The target was a cyclic nucleotide-binding domain-containing protein from Xanthomonadaceae, possibly represented here by a single domain. The site lay near the start of the chain, where helices and their connecting loops met a β-strand.

Target sequence: MGTGIVERLAADDGRRLIAALAEFRLLAGLDAAAAQLAQAGELLDVGTGQAFITQGAPETDVFFIVSGSVDVLVNGKVVNTRRAGDHVGEMAAIEPAQLRAATVTAREPTVVLKVPEIDFSRLRIHTPSSGGGWPRPFRAV

The starting binder was a 113-residue nanobody, numbered sequentially rather than by an antibody scheme: DVQLQASGGGSVQAGGSLRLSCVASQNISSFIVMGWYRQVPGSQRERVALIFSGRTFYAGSVEGRFTISRDNAKNSIYLQMNNLKPEDSAVYYCRAFSSRAYWGQGTQVTVSS

Structure prediction before any mutation:
Amino acid sequence: MGTGIVERLAADDGRRLIAALAEFRLLAGLDAAAAQLAQAGELLDVGTGQAFITQGAPETDVFFIVSGSVDVLVNGKVVNTRRAGDHVGEMAAIEPAQLRAATVTAREPTVVLKVPEIDFSRLRIHTPSSGGGWPRPFRAV
Amino acid sequence: DVQLQASGGGSVQAGGSLRLSCVASQNISSFIVMGWYRQVPGSQRERVALIFSGRTFYAGSVEGRFTISRDNAKNSIYLQMNNLKPEDSAVYYCRAFSSRAYWGQGTQVTVSS
Repeated sequence: MGTGIVERLAADDGRRLIAALAEFRLLAGLDAAAAQLAQAGELLDVGTGQAFITQGAPETDVFFIVSGSVDVLVNGKVVNTRRAGDHVGEMAAIEPAQLRAATVTAREPTVVLKVPEIDFSRLRIHTPSSGGGWPRPFRAV
Repeated sequence: DVQLQASGGGSVQAGGSLRLSCVASQNISSFIVMGWYRQVPGSQRERVALIFSGRTFYAGSVEGRFTISRDNAKNSIYLQMNNLKPEDSAVYYCRAFSSRAYWGQGTQVTVSS
């Protein structure tokens, strides 16, 4: 069950959560980012079939899949599957004014780290161009 | 330097209640884990309650009787202890973790029969 995983993640001051996040491809080479996400995020248990992102919704949180797997649905049809080590919802950090393009539901008992878009966007060390402005999201490195 | 100041301990009869407070010298949102531990002389310090990643966790012996909470505006965490038992007598310590662990000085809780 997802609660057993969350209890284990809590037992060691979050070291296992930080280590798991550090292995995400999105965070490669950004070891400080994993700790920052663990600090800013909220672990959620998502039951089989439960949606945590809904197509058309305005929410902008980014989710890191810590355990389990999810289906990505567009107009009710499964178009992709993501699993532990993947993220979803990152387009909100690129285009915050856009509504959710897909629904995301758990395929099995799943644990995700929910991160507010603004905390996700702050992972960049420098602003684009010296002029400042809204930080760009990660690109795959 | 992070400082944690625990308070609220005291003596109470079994079945009574106490509320422990722990005030931090810095913004508590910067901690990954915060919680309460307790220790009787000669025993290992045991975990009582934690806040981690938006979740709360309790030792089985206190679940349903104790509630951990936090108030970010006051840089404080609390432990509400209800229906206290003599077995709950201990020194209670608050703890916070970010890059290292920080401990409060402890506050004595004594529950008499």

All structures and effects on binding were computed, and none was measured.

In the starting complex, Phe52 of the binder's CDR2 lay against target Leu9, Ala10, Gly14, Leu17 and Leu43, and binder Phe57 covered target Val6, Glu7 and Ala10. Binder Ser53 hydrogen-bonded to the target backbone, while binder Arg55 formed a salt bridge with target Asp45. In CDR1, Ile32 rested on target Gln39. Binder Val33, with Arg95 and Phe97 of CDR3, surrounded target Asp13.

Trial 1 introduced Leu50→Trp and Phe57→Val in CDR2, and the predicted effect was negative. Leu50 had only grazed target Ala10, whereas Phe57 had lain along the helix at target Val6, Glu7 and Ala10. The variant could not be placed reliably on the target. Valine may have covered too little of the helix, or tryptophan may have crowded it, and the starting design remained the parent.

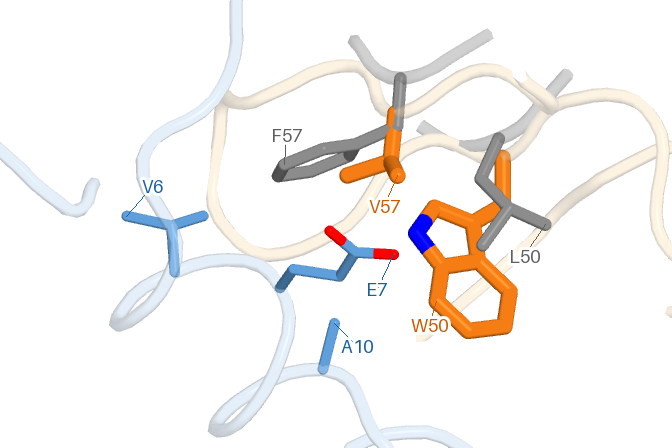
Binder Phe57→Val and Leu50→Trp are shown near target Val6, Glu7 and Ala10, with old side chains in gray, new ones in orange and target residues in blue. Throughout, dashed lines are the polar contacts of just the one model drawn; only those that persist from model to model count as bonds in the text.

Trial 2 combined Ser29→Asn in CDR1 with Ser53→Ala in CDR2 and was predicted to strengthen binding. Residue 29 stayed at the fringe of target Gln39. Ala53 gave up the serine's hydrogen bonds to the backbone of target Gly41 and Leu43, but kept its own backbone hydrogen bond and packing with Leu43. The hydroxyl thus seemed dispensable, perhaps because a methyl group suited the neighboring leucine, although neither mutation was tested alone. Both were carried forward.

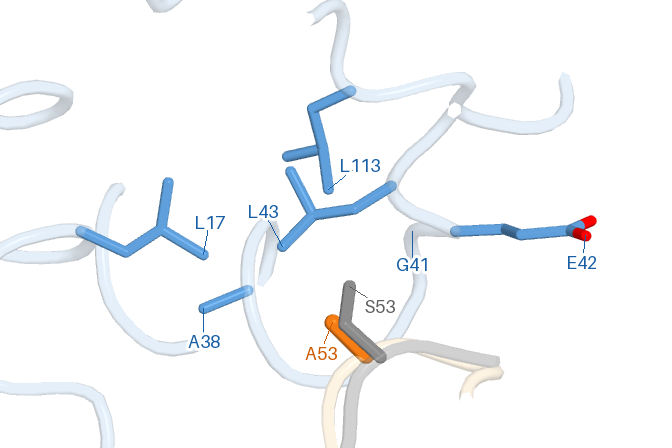
Binder Ser53→Ala is shown among target residues including Gly41, Glu42 and Leu43.

In trial 3, Phe52→Leu and Phe57→Trp made the design far less likely to bind, by the model. Leu52 kept target Leu9 and Ala10 but no longer reached Gly14, Leu17 or Leu43. Trp57, despite its larger ring, retained only target Glu7. Both CDR2 positions had lost nonpolar contact, which plausibly accounted for the decline.

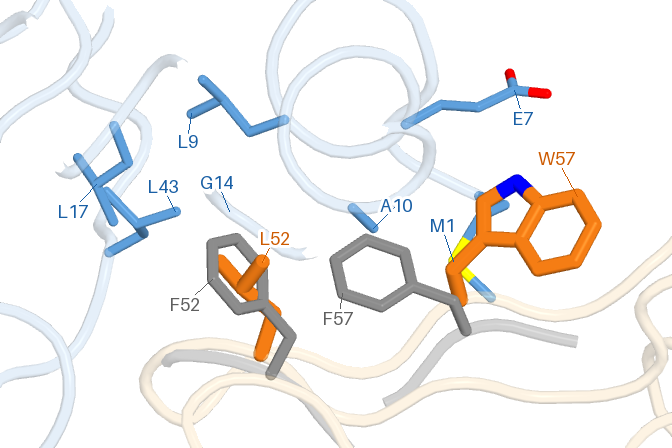
Binder Phe52→Leu and Phe57→Trp are shown with target Glu7, Leu9, Ala10, Gly14, Leu17 and Leu43.

Trial 4 paired Phe52→Ser with Phe97→Arg and was expected to hurt severely. In the parent, Phe52 had filled the hydrophobic patch around target Leu17, and Phe97 had leaned on target Asp13. No dependable model of the new complex emerged. Serine probably left the patch uncovered, and any attraction between the new arginine and Asp13 may have been offset by nearby target Arg15.

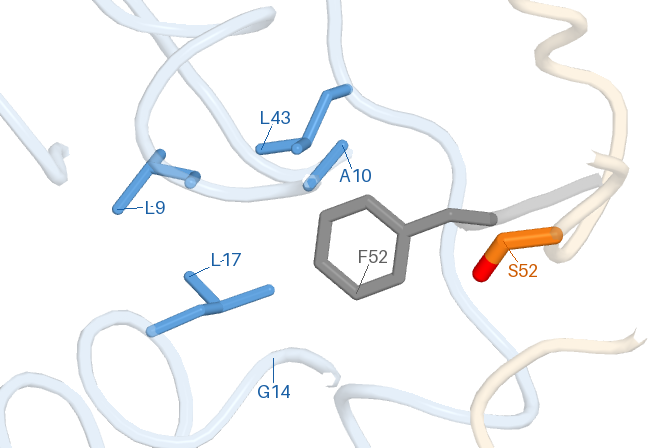
Binder Phe52→Ser is overlaid on the parent's pose, beside target Leu9, Ala10, Gly14, Leu17 and Leu43.

Trial 5, with Asn29→Val and Phe97→Leu, was far inferior by the score. Residue 29 went from a marginal contact to a backbone hydrogen bond with target Gln39, while binder Ile32 lost its packing there. Leu97 met target Asp13 as the phenylalanine had. These modest shifts did not readily explain so large a decline or identify the mutation responsible.

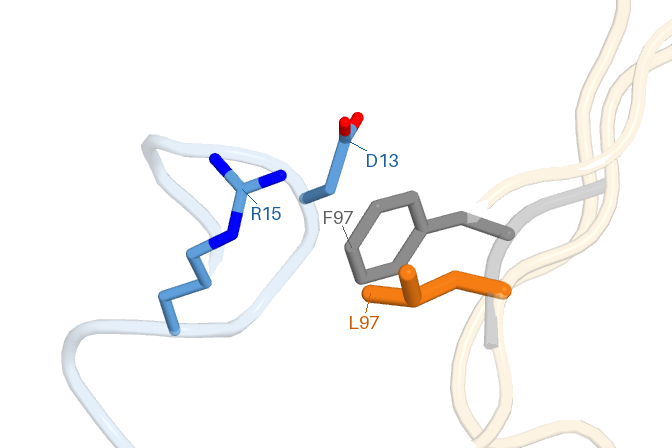
Binder Phe97→Leu is shown beside target Asp13 and Arg15.

Trial 6 tested Phe52→Leu alone, which was predicted to weaken binding greatly. Leucine contacted target Ala10, Gly14 and Leu17 but fell short of Leu9 and Leu43. Elsewhere, binder Asn29 and Tyr37 gained hydrogen bonds to target Gln39 and Asp13, respectively, and binder Phe97 lost its contact with Asp13. In this parent, the new polar contacts apparently could not make up for the lost packing.

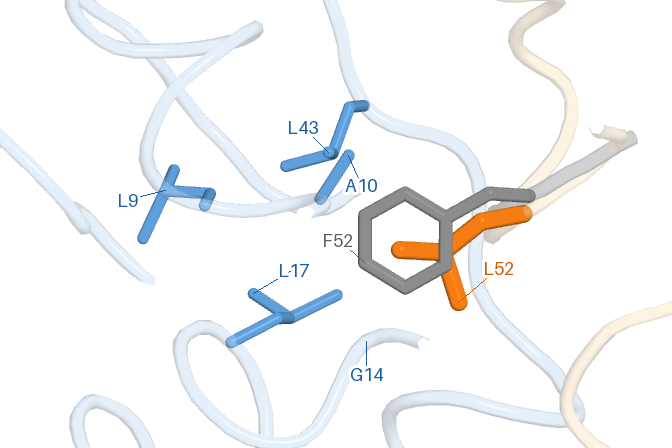
Binder Phe52→Leu is shown against target Leu9, Ala10, Gly14, Leu17 and Leu43.

For Phe52→Tyr, in trial 7, the predicted effect was strongly negative. The binder's placement became uncertain, so no new contacts could be assigned. Because tyrosine differs only by a hydroxyl, the result suggested that the leucine-lined patch occupied by Phe52 lacked either room or a hydrogen-bonding partner for that group.

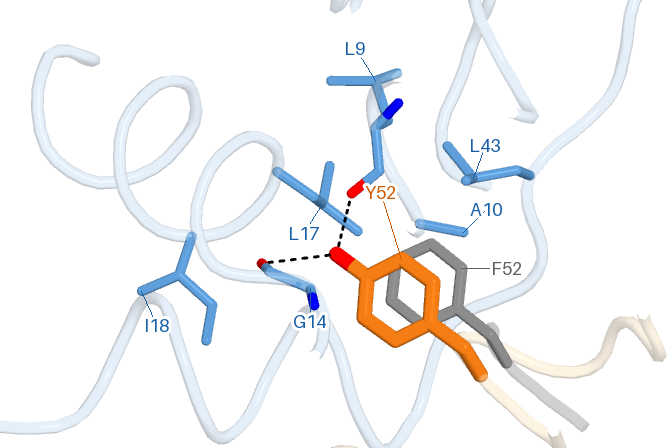
Binder Phe52→Tyr is shown with target Leu9, Ala10, Gly14, Leu17, Ile18 and Leu43.

Trial 8 introduced Gly54→Pro and Phe97→Tyr, leaving the nanobody much less likely to bind, by the model. Gly54 had brushed target Gly41 and Glu42, and Phe97 had rested against target Asp13, but the variant gave no trustworthy arrangement for comparison. Proline restricts the backbone and might have distorted CDR2 beside its pairing with the target strand. The tyrosine's contribution could not be separated.

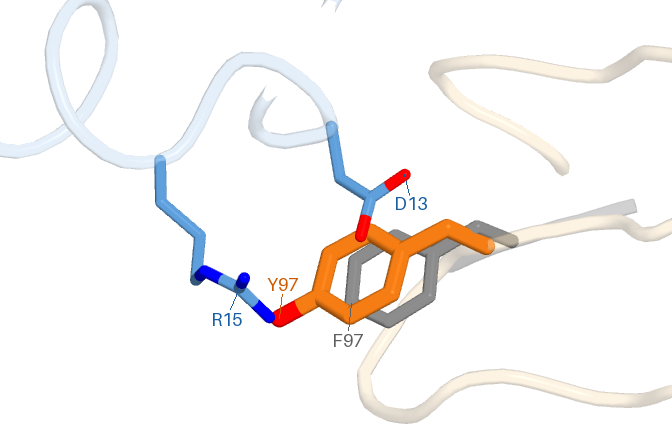
Binder Phe97→Tyr is shown next to target Asp13 and Arg15.

In trial 9, Phe52→Val and Arg55→Leu were expected to hurt substantially. Arg55 had packed against target Val6, hydrogen-bonded to the backbone of Leu43 and formed a salt bridge with Asp45. A leucine side chain could supply neither polar interaction, and valine offered less surface than Phe52. These explanations remained chemical inferences, since the variant's binding mode was unresolved.

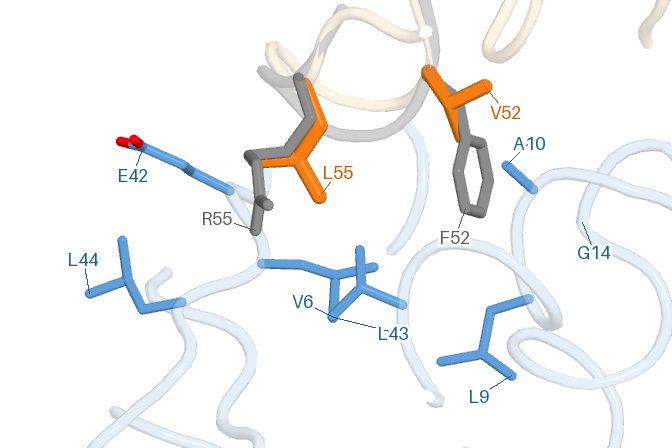
Binder Phe52→Val and Arg55→Leu are overlaid on the parent's pose, near target Val6, Leu9, Ala10, Gly14 and Leu43.

Trial 10 made the single CDR1 mutation Val33→Ser and was superior by the score. Valine had simply pressed against target Asp13, whereas serine hydrogen-bonded to its backbone, suggesting that a small polar residue better suited this loop. Binder Asn29 gained a backbone hydrogen bond to target Gln39, and framework Arg47 bonded to the backbone of target Ala10. Against these gains, binder Phe52 lost target Leu9, and binder Arg95 came near the like charge of target Arg15. The variant became the parent.

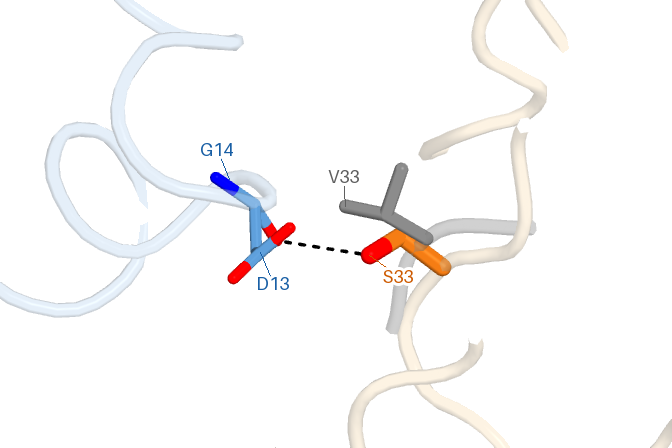
Binder Val33→Ser is shown beside target Asp13 and Gly14.

Phe52→His, in trial 11, was predicted to weaken binding sharply. The parent's phenylalanine had covered target Ala10, Gly14 and Leu17, and the histidine variant could not be positioned with confidence. Although also aromatic, histidine was probably too polar for this surface.

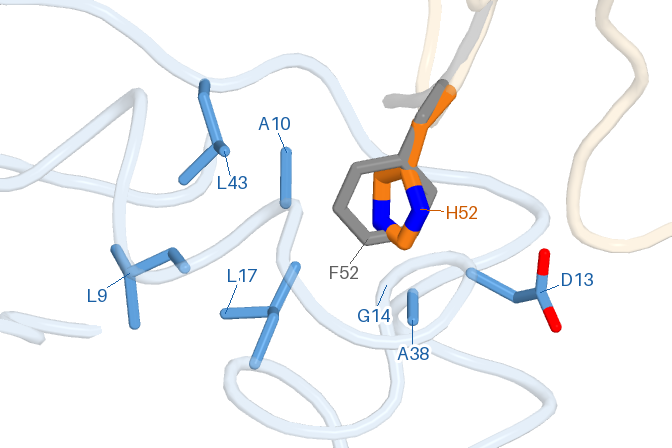
Binder Phe52→His is overlaid on the parent's pose, among target residues including Ala10, Gly14 and Leu17.

Trial 12 tested Arg95→Tyr in CDR3, and the predicted effect was about neutral. The salt bridge to target Asp13 gave way to a hydrogen bond and packing with the same residue. The close approach of like charges at target Arg15 disappeared, and binder Phe97 gained contact with target Ile18. Lost attraction and relieved repulsion may have roughly balanced. The parent kept Arg95.

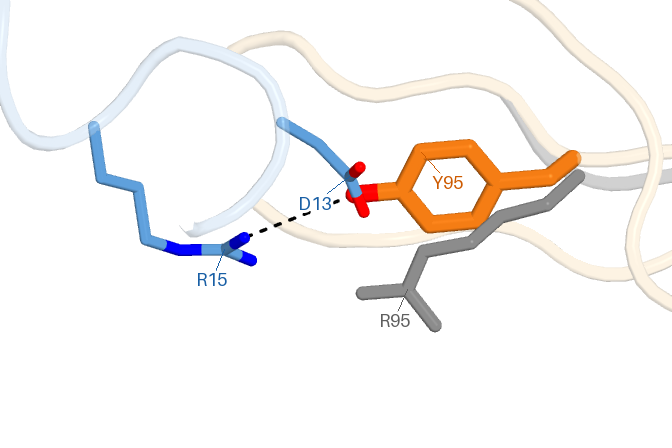
Binder Arg95→Tyr is shown with target Asp13 and Arg15.

Trial 13 combined Ser30→Thr with Phe52→Leu and was expected to help. Residue 30 in CDR1 still only skimmed target Gln39, and Leu52 preserved the parent's contacts with target Ala10, Gly14 and Leu17. Elsewhere, target Asp13 gained a salt bridge from binder Arg47 and packing from binder Leu50, while binder Phe97 moved from Asp13 to target Ile18. Unlike in trial 6, leucine surrendered no contact that phenylalanine had held, possibly because Ser33 had altered the seating of the binder. A contribution from Thr30 could not be excluded, and both mutations were carried forward.

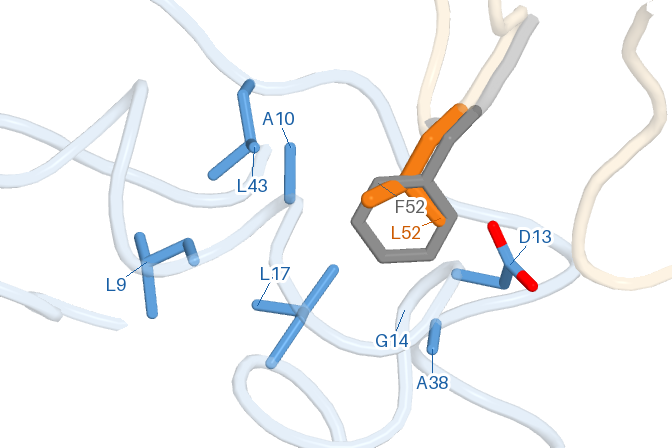
Binder Phe52→Leu is shown among target residues including Ala10, Asp13, Gly14 and Leu17.

With Leu52→Val, trial 14 was far inferior to the parent by the score. The shorter side chain held target Ala10 but lost Gly14 and Leu17. Binder Ile32 also withdrew from target Ala35 and Gln39, and binder Arg47 lost its hydrogen bond to Ala10. New packing by binder Ser33 and Phe97 against target Asp13, and by binder Arg55 against target Val6, evidently did not compensate. Valine appeared too short to span the patch.

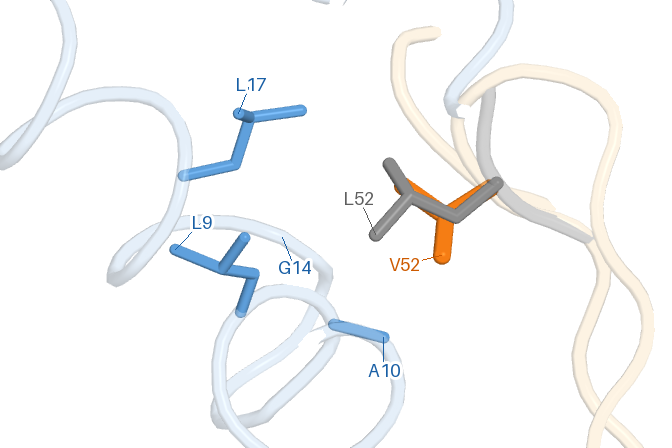
Binder Leu52→Val is shown against target Leu9, Ala10, Gly14 and Leu17.

Trial 15 introduced Ile32→Val and Leu50→Asn, with a large negative predicted effect. In CDR1, Val32 retained target Ile18 but lost Ala35 and Gln39. In CDR2, Asn50 found no consistent partner where leucine had met target Asp13. Binder Phe97 regained Asp13, but binder Ser33 and Arg47 lost their polar links to it, and Arg47 also released target Ala10. Either original side chain, or both, may have helped hold this network in place. The parent was retained.

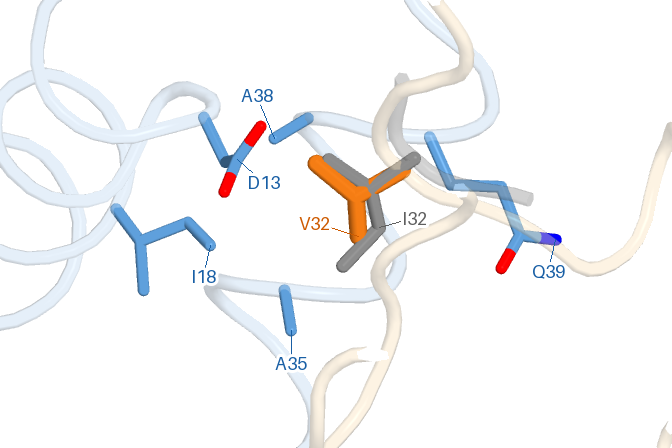
Binder Ile32→Val is shown with target Asp13, Ile18, Ala35, Ala38 and Gln39.

The best design came from trial 13 and carried Ser29→Asn, Ser30→Thr, Val33→Ser, Phe52→Leu and Ser53→Ala. By the model, it was far more likely to bind than the starting nanobody, and its interface was predicted with confidence.

Final sequence: DVQLQASGGGSVQAGGSLRLSCVASQNINTFISMGWYRQVPGSQRERVALILAGRTFYAGSVEGRFTISRDNAKNSIYLQMNNLKPEDSAVYYCRAFSSRAYWGQGTQVTVSS

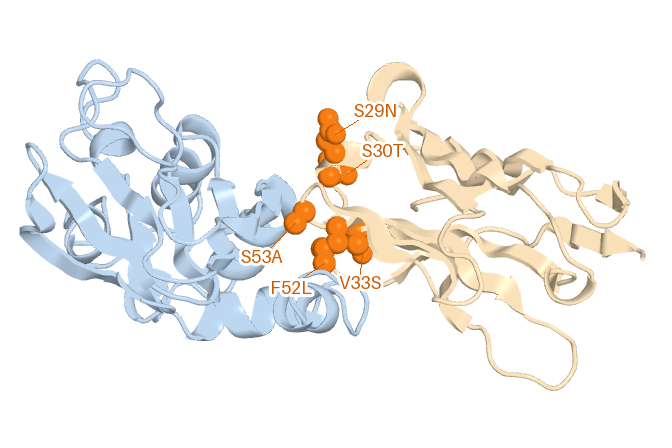
The whole final complex is shown with the target in pale blue, the binder in pale orange and side chains that differ from the start as orange spheres.

Overall, the predictions favored a sizeable nonpolar side chain at binder position 52, covering target Ala10, Gly14 and Leu17. Phenylalanine served in the earlier parents, and leucine was favored only alongside Ser33 and Thr30. Further packing came from binder Phe57 on the target's first helix, Ile32 against target Ile18, Ala35 and Gln39, and Phe97 against target Arg15 and Ile18. At the strand, a small binder residue, Ala53, paired its backbone with target Leu43, while binder Arg55 met target Asp45. Around target Asp13, the preferred design offered hydrogen bonds from Ser33 and Tyr37, packing from Leu50 and positive charge from Arg47 and Arg95, although tyrosine did about as well at position 95. The predictions argued against short or polar residues at position 52, tyrosine included. Less certainly, because these changes came in pairs, they also disfavored shortening Ile32, placing proline at position 54, and the replacements tried for Leu50, Arg55, Phe57 and Phe97.